The starting design was a 122-residue nanobody set against a CdiI immunity protein domain-containing protein from Nocardioides, touching it with all three CDR loops. All structures and outcomes described here were computed, and none was measured in an experiment.

Target sequence: MEAVKYLMGAYFHQDWDIDGGLVSDTVSAFLRERRELVMATVDQIGALLEVDLPEGGLDAQLEEWGCQYYAGETDDAYRAWLKDIRDQMRSFLSTSAAS

Starting nanobody: EVQLVESGGGLVQPGGSLTLSCAASGSSFRIHRMAWYRQAPGKKRELVAGILSTGAANYMDSVKGRFTISRDNAKNSVYLQMNSLRAEDTAVYYCAARVIPEGRPHSLSRYWGQGTLVTVSS

Predicted complex (target, then binder):
Amino acid sequence: MEAVKYLMGAYFHQDWDIDGGLVSDTVSAFLRERRELVMATVDQIGALLEVDLPEGGLDAQLEEWGCQYYAGETDDAYRAWLKDIRDQMRSFLSTSAAS
Amino acid sequence: EVQLVESGGGLVQPGGSLTLSCAASGSSFRIHRMAWYRQAPGKKRELVAGILSTGAANYMDSVKGRFTISRDNAKNSVYLQMNSLRAEDTAVYYCAARVIPEGRPHSLSRYWGQGTLVTVSS
């Protein structure tokens, strides 16, 4: 999960909204990383979404990785957020030149 | 601007119990998660237990079954009941809160208390 950890700590940190205040702006900044890292992040988000965690476990894991984004009071809010950012990354990968 | 005040630390014999308390005060905040961390001399600060506003709690493995985290949302307070204390539980215990500041509804800010010393020794 190192790619997801990097996304959380480096992009969704305490000042994550400084670059325009939208999640899509933060993801767009991340899409400038190496294509291999973006691809790994998509795969690892998918894997994270499949882990069976007790309620609050996803929130706690994202916090441990440095996430300061507030999606809502439940892990399902964080799952919806992760699905949304993964979809933006997938759209980018499908429309950009292969490396 | 959130202030966290811990209490309840002290000296206790192995096998004993302590209850730590932490109250959050300040203006214009909602508390998402409250947690207890600890730091022993020469070690990294580690998460002991955390609890969401919903009551969902998580614990580090070495304290499961011995420690219980609880929360009173009306008082903005969190508690750590520590039972069956061991020498390795000796540390400074820190209260932490992750809050949603007014005006930034998708951001979390973390605040720390001053720490309260727990010494487990015969």

Residues are numbered sequentially along each chain, without an antibody scheme. In the binder's CDR1, R30 and H32 met the target's Y70 and E73, H32 also bonded to D59, and R33 paired with E63. In CDR2, S53 bonded to target E73 and A56 rested on E55.

CDR3 spanned an acidic helix and the target's loops. Binder R98 and R110 formed salt bridges to the helix, R104 and S107 reached the Q14–D17 loop, and I100, H106 and L108 lay along the target's Q68–Y70 stretch. Each mutant below was compared with its parent, the best design up to that point.

## Mutant 1: R98H/P105E

The predicted interaction between the target and the R98H/P105E mutant was essentially unaffected, and the parent stayed. R98 had formed salt bridges with target D59 and E63 and hydrogen bonds to Q68 and the C67 backbone. Histidine only bonded to and leaned on E63, while position 105 grazed target Y70 before and after. The arginine's elaborate network may have been worth less than it looked.

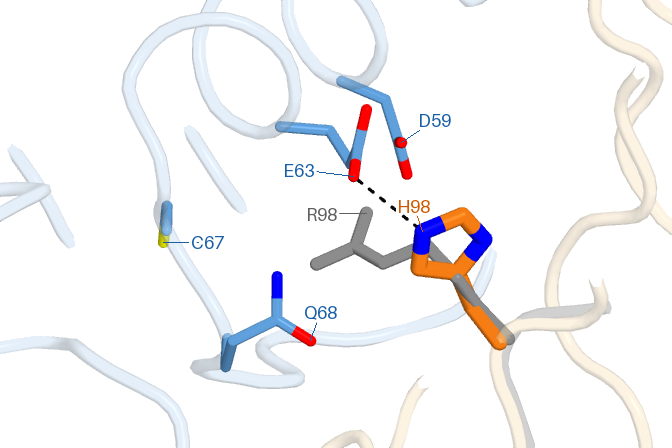
R98H beside target D59, E63, C67 and Q68, with the old side chain in gray, the new one in orange and target residues in blue. Each close-up shows one of several predicted models, with close polar atoms joined by dashes; the discussion ignores those that don't recur across predictions.

## Mutant 2: N58H/R104H/S107I

The sequence containing N58H/R104H/S107I was predicted to bind more loosely and was dropped. H58 gained packing against target A60, but H104 lost arginine's salt bridge to D17 and its bond to the Q14 backbone. I107 put a hydrocarbon against D17, where serine had hydrogen-bonded to both D17 and W16. Depriving that carboxylate of its polar partners was a plausible cause.

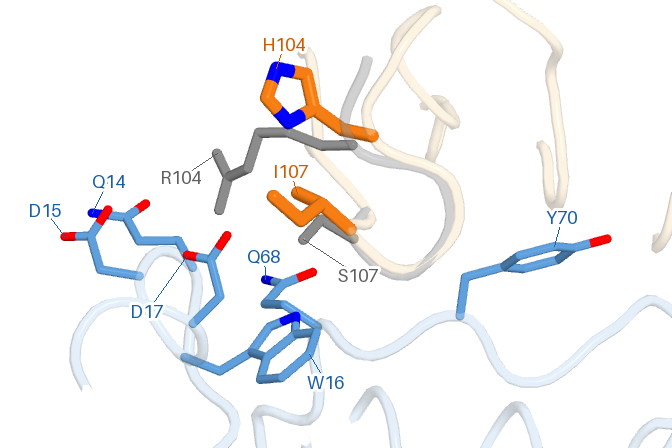
S107I and R104H near the target's Q14–D17 loop.

## Mutant 3: S53K/H106V/L108H

For binding, S53K/H106V/L108H was expected to make the nanobody far inferior to the parent. The mutant could not be placed reliably, so its contacts were unknown. In the parent, S53 had bonded to target E73, while H106 and L108 had paired their backbones with those of Y70 and Q68. Changing both CDR3 side chains may have unsettled that pairing.

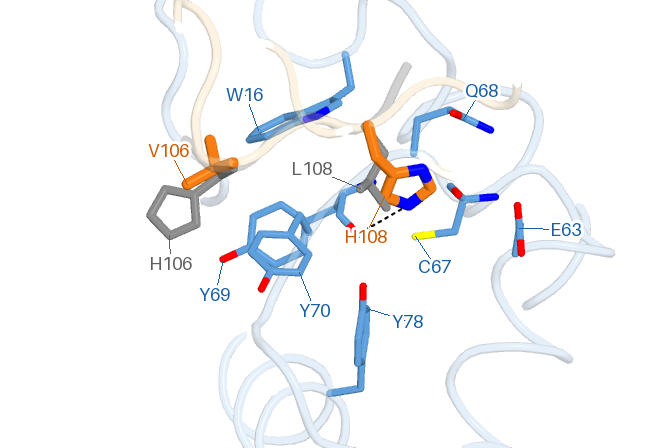
L108H and H106V with target W16, Q68, Y69 and Y70.

## Mutant 4: H32I/R104Y/H106F

With H32I/R104Y/H106F, the modelled interaction suffered badly, and no trustworthy arrangement emerged. Isoleucine and phenylalanine lacked the polar atoms needed for the histidines' side-chain bonds to target D59 and the Y70 backbone. Tyrosine had no positive charge to offer D17. Any of these losses could have contributed.

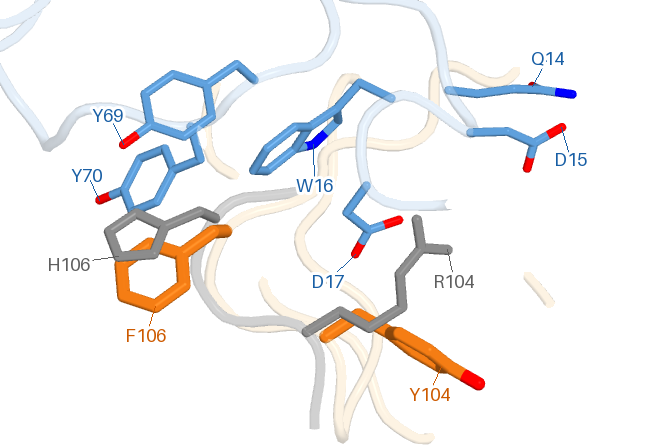
H106F and R104Y with target Q14, W16, D17, Y69 and Y70.

## Mutant 5: I100L/H106G

The I100L/H106G sequence bound more loosely in the prediction. L100 lay against target Y70 as isoleucine had. G106 preserved the main-chain bonds to W16 and Y70 but gave up histidine's packing on W16 and Y69 and its side-chain bond to the Y70 backbone.

Nearby, binder S107 traded its bond to W16 for one to the Q14 backbone, and L108 came off Y69. The histidine ring may therefore have helped to seat its neighbours, though a cost from I100L could not be excluded.

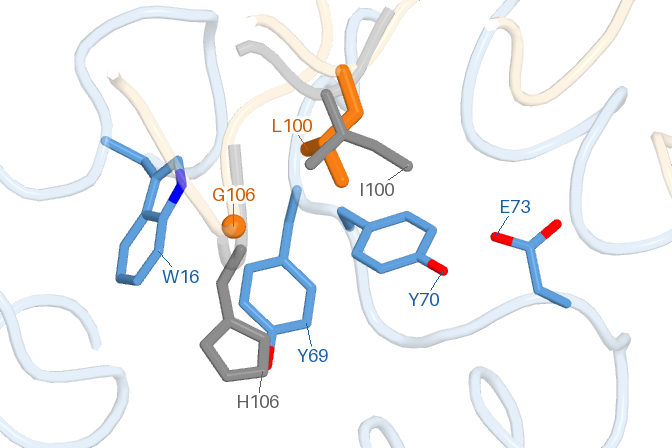
H106G and I100L with target W16, Y69, Y70 and E73.

## Mutant 6: S53N/R104D/H106I

S53N/R104D/H106I left the nanobody well below the parent in predicted binding, with no dependable pose to inspect. In the parent's arrangement, D104 would have brought a negative charge toward target D17, arginine's former partner. I106 would have put a branched, nonpolar group where a flat ring had fitted against W16 and Y69. Both were plausible liabilities, and the effect of replacing S53, the partner of target E73, could not be separated from them.

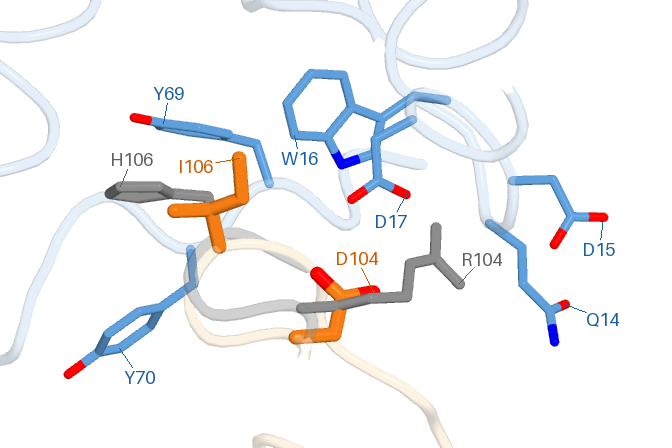
H106I and R104D with the target's Q14–D17 loop, Y69 and Y70.

## Mutant 7: R104H/H106E

The computed interaction between the target and the R104H/H106E mutant suffered. H104 only brushed target D17, losing the salt bridge and the bond to Q14. E106 retained packing on W16 and Y69 and the backbone pairing with Y70, but lost histidine's other hydrogen bonds. Removing a positive charge and adding a negative one probably also suited this acidic surface poorly.

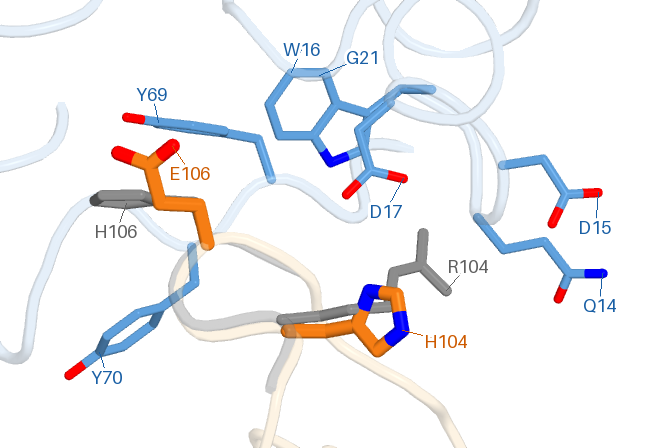
H106E and R104H with target Q14, W16, D17, Y69 and Y70.

## Mutant 8: S53H/N58L/R98L

The sequence containing S53H/N58L/R98L was predicted to bind more tightly and became the new parent. L58 settled onto target G56 and G57, which asparagine had only skimmed. Glycines leave the backbone exposed, offering a surface that a nonpolar side chain can cover. L98 kept only the packing against E63, and binder R33 picked up the salt bridge to D59 that R98 had made.

H53 had no lasting contact, and binder R30 lost its salt bridge to E73, so those links to E73 appeared dispensable. The gain may have come from the new packing or from less crowding of arginines at the acidic helix, but no single change could be credited.

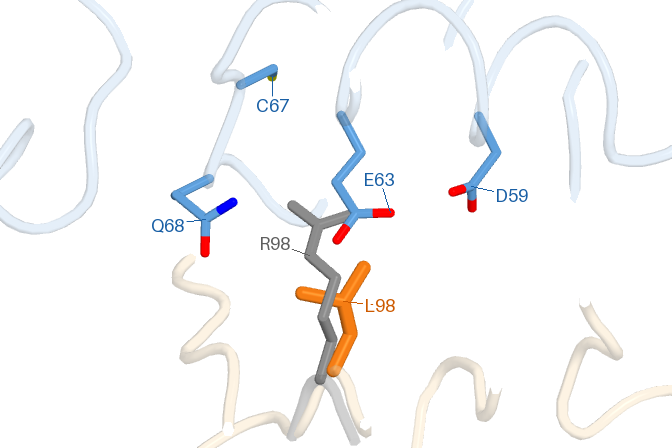
R98L with target D59, E63, C67 and Q68.

## Mutant 9: L98Y/R110Y

In computed binding, L98Y/R110Y made the nanobody far inferior to its new parent. Y98 still rested on target E63, but Y110 lost the salt bridge to that residue and hardly reached Q68. Binder R33 also lost its bridge to D59. The acidic helix was left with less positive charge to pair with, which likely contributed to the drop.

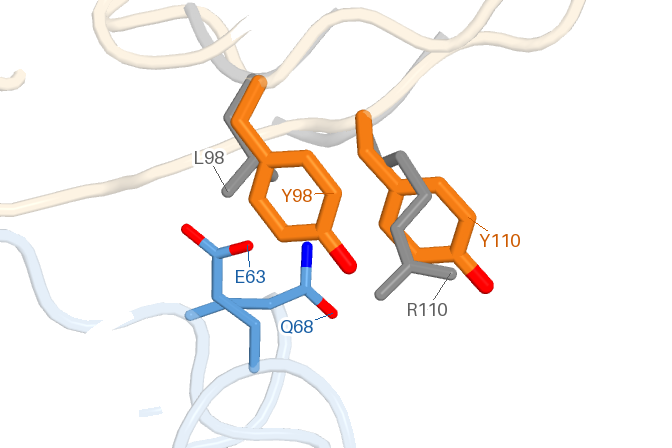
R110Y and L98Y with target E63 and Q68.

## Mutant 10: H32A/R110K

With H32A/R110K, the predicted interaction suffered greatly. A32 still touched target Y70 but lost histidine's hydrogen bond and packing with D59. K110 kept the salt bridge to E63 without arginine's packing, and binder S107 lost its bond to W16. Because lysine preserved the charge pair, trimming H32 looked the likelier cause.

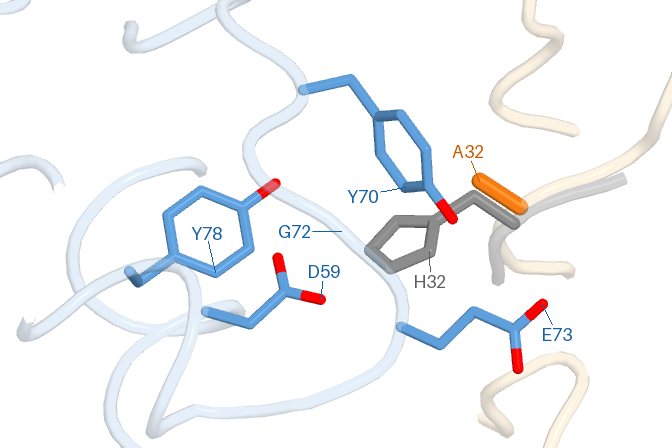
H32A with target D59, Y70, G72, E73 and Y78.

## Mutant 11: R33E/L98M/S107D

The R33E/L98M/S107D sequence was modelled as binding much more loosely, and in a different pose. E33 and M98 now lay by target L22 and S24, while D107 met S28, L31 and Q88. At the original site, E33 would have faced D59 and E63, and D107 would have faced D17. Repulsion between like charges probably disfavored that site, and the new contacts did not compensate.

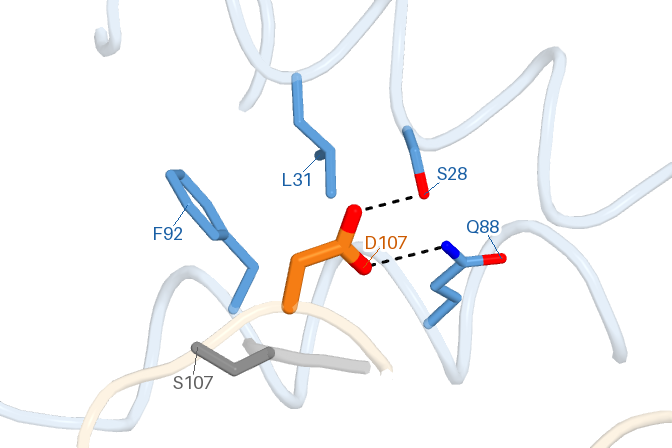
S107D with target S28, L31, Q88 and F92, the old binder overlaid on the new pose.

## Mutant 12: R33S/S107L

R33S/S107L was expected to make a far weaker binder than the parent, and its placement was uncertain. Serine was too short and uncharged to replace R33's salt bridges to target D59 and E63. Leucine had no hydroxyl to reproduce S107's bonds to W16 and D17. The pair presumably loosened the hold on both acidic patches at once.

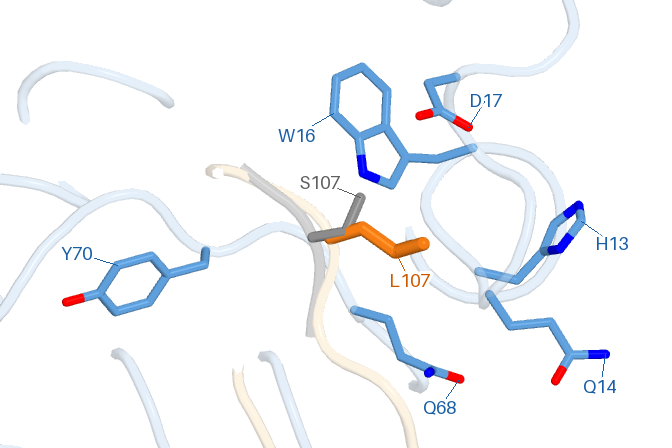
S107L with target Q14, W16, D17, Q68 and Y70.

## Mutant 13: H32Y/P105W/H106I

The modelled interaction with the H32Y/P105W/H106I mutant deteriorated sharply, leaving no credible pose. The changes removed the histidines that had bonded to target D59 and the Y70 backbone. P105 had scarcely touched the target, but proline restricts a loop's shape, so tryptophan could have done harm indirectly.

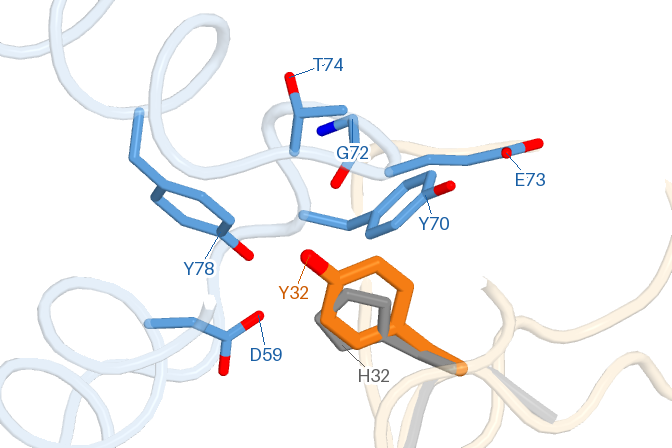
H32Y with target D59, Y70, E73 and Y78, the mutant overlaid on the parent's pose.

## Mutant 14: H32R/S107F

The sequence containing H32R/S107F was predicted to bind far more loosely and could not be positioned with confidence. Arginine might seem a natural partner for target D59, but H32 had fitted against both D59 and Y70, where shape may have mattered more than charge. F107 also removed the hydroxyl that had bonded to W16 and D17, so the cause remained ambiguous.

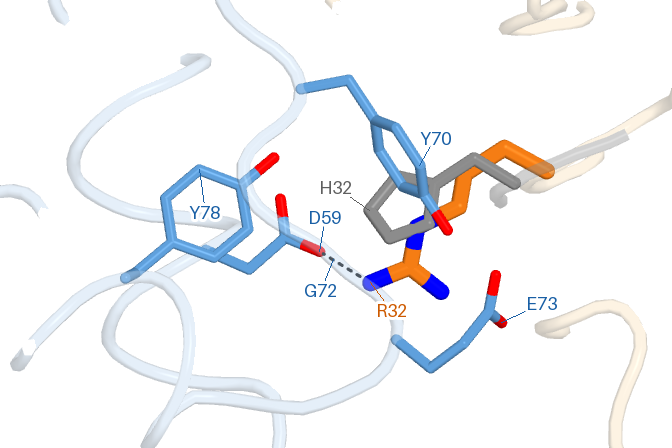
H32R with target D59, Y70, G72, E73 and Y78.

## Mutant 15: R33I/A56Y

R33I/A56Y put the nanobody far behind the parent in expected binding, again without a reliable structure. Isoleucine could not supply R33's salt bridges to target D59 and E63. Tyrosine may also have been too large for the spot where A56 had rested on target E55.

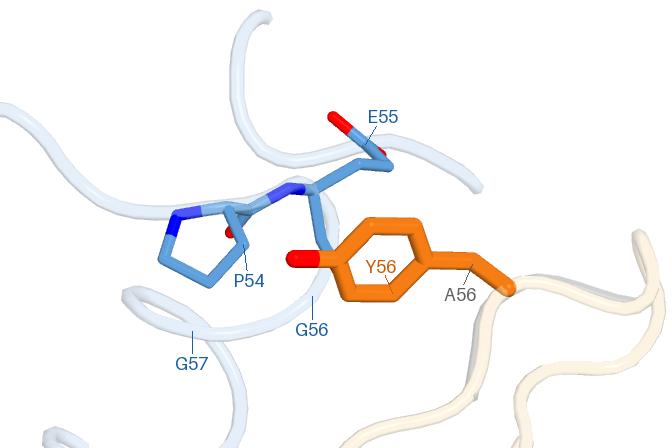
A56Y with target P54, E55, G56 and G57, the mutant overlaid on the parent's pose.

## Mutant 16: L58V/R110K

The predicted interaction between the target and the L58V/R110K mutant benefited, and both changes were kept. V58 covered target G56 but no longer G57, and K110 held the salt bridge to E63 without arginine's packing. The binder's framework residue Y37 gained a hydrogen bond to E63, perhaps because the smaller side chains allowed a closer fit.

Neither change was tested alone. Still, finding R110K in an improved design strengthened the suspicion that H32A had caused the loss in mutant 10.

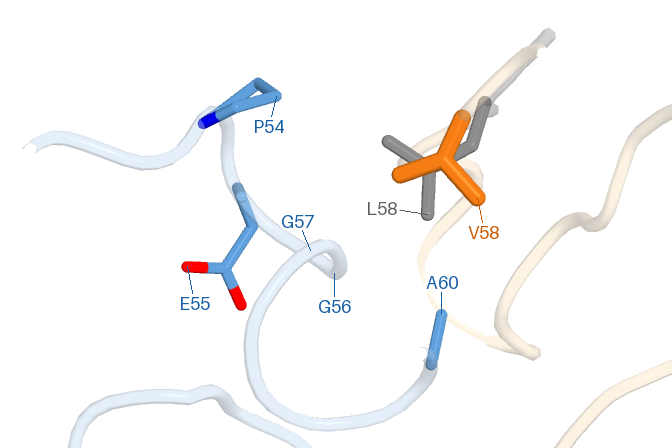
L58V with target P54, E55, G56, G57 and A60.

## The final design and what the target wants

Mutant 16 was the best design overall, carrying S53H/N58V/R98L/R110K relative to the start. Its predicted binding was far better than the starting nanobody's, although confidence in the modelled interface was only moderate.

Final nanobody: EVQLVESGGGLVQPGGSLTLSCAASGSSFRIHRMAWYRQAPGKKRELVAGILHTGAAVYMDSVKGRFTISRDNAKNSVYLQMNSLRAEDTAVYYCAALVIPEGRPHSLSKYWGQGTLVTVSS

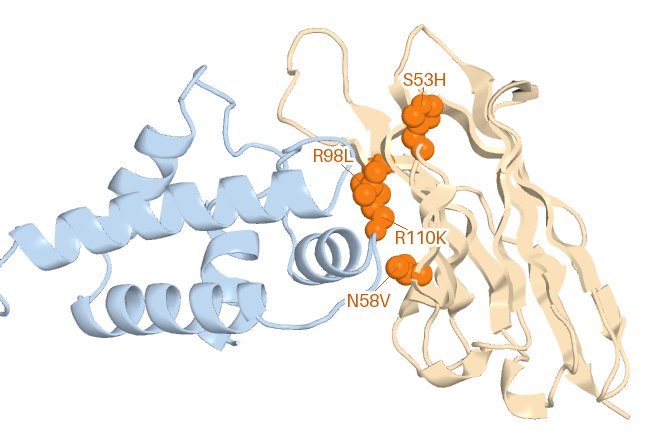
The final complex, with the target in pale blue, the binder in pale orange and the side chains that differ from the start as orange spheres.

The predictions favored well-placed partners for the target's D59 and E63: histidine at binder position 32, arginine at 33 and a positive residue at 110, supported by Y37. Position 98 did not need a charge, and leucine there featured in both improved designs. Near target E55 and G56, those designs kept a small alanine at 56 and used valine or leucine at 58.

In CDR3, the predictions favored keeping a positive R104 and a small, polar S107 for target D17. They also favored H106 and the nonpolar I100 and L108 along Q68–Y70, with the backbone pairing intact. Every mutant that replaced H32, R33, R104, H106 or S107 fared worse, though always with other changes alongside.

The predictions argued against acidic residues facing the target's carboxylates, hydrophobic replacements for those five polar residues, and paired tyrosines at 98 and 110. They favored preserving the polar contacts to D17, D59, E63 and the Y70 backbone while adjusting the packing around them with modestly sized side chains.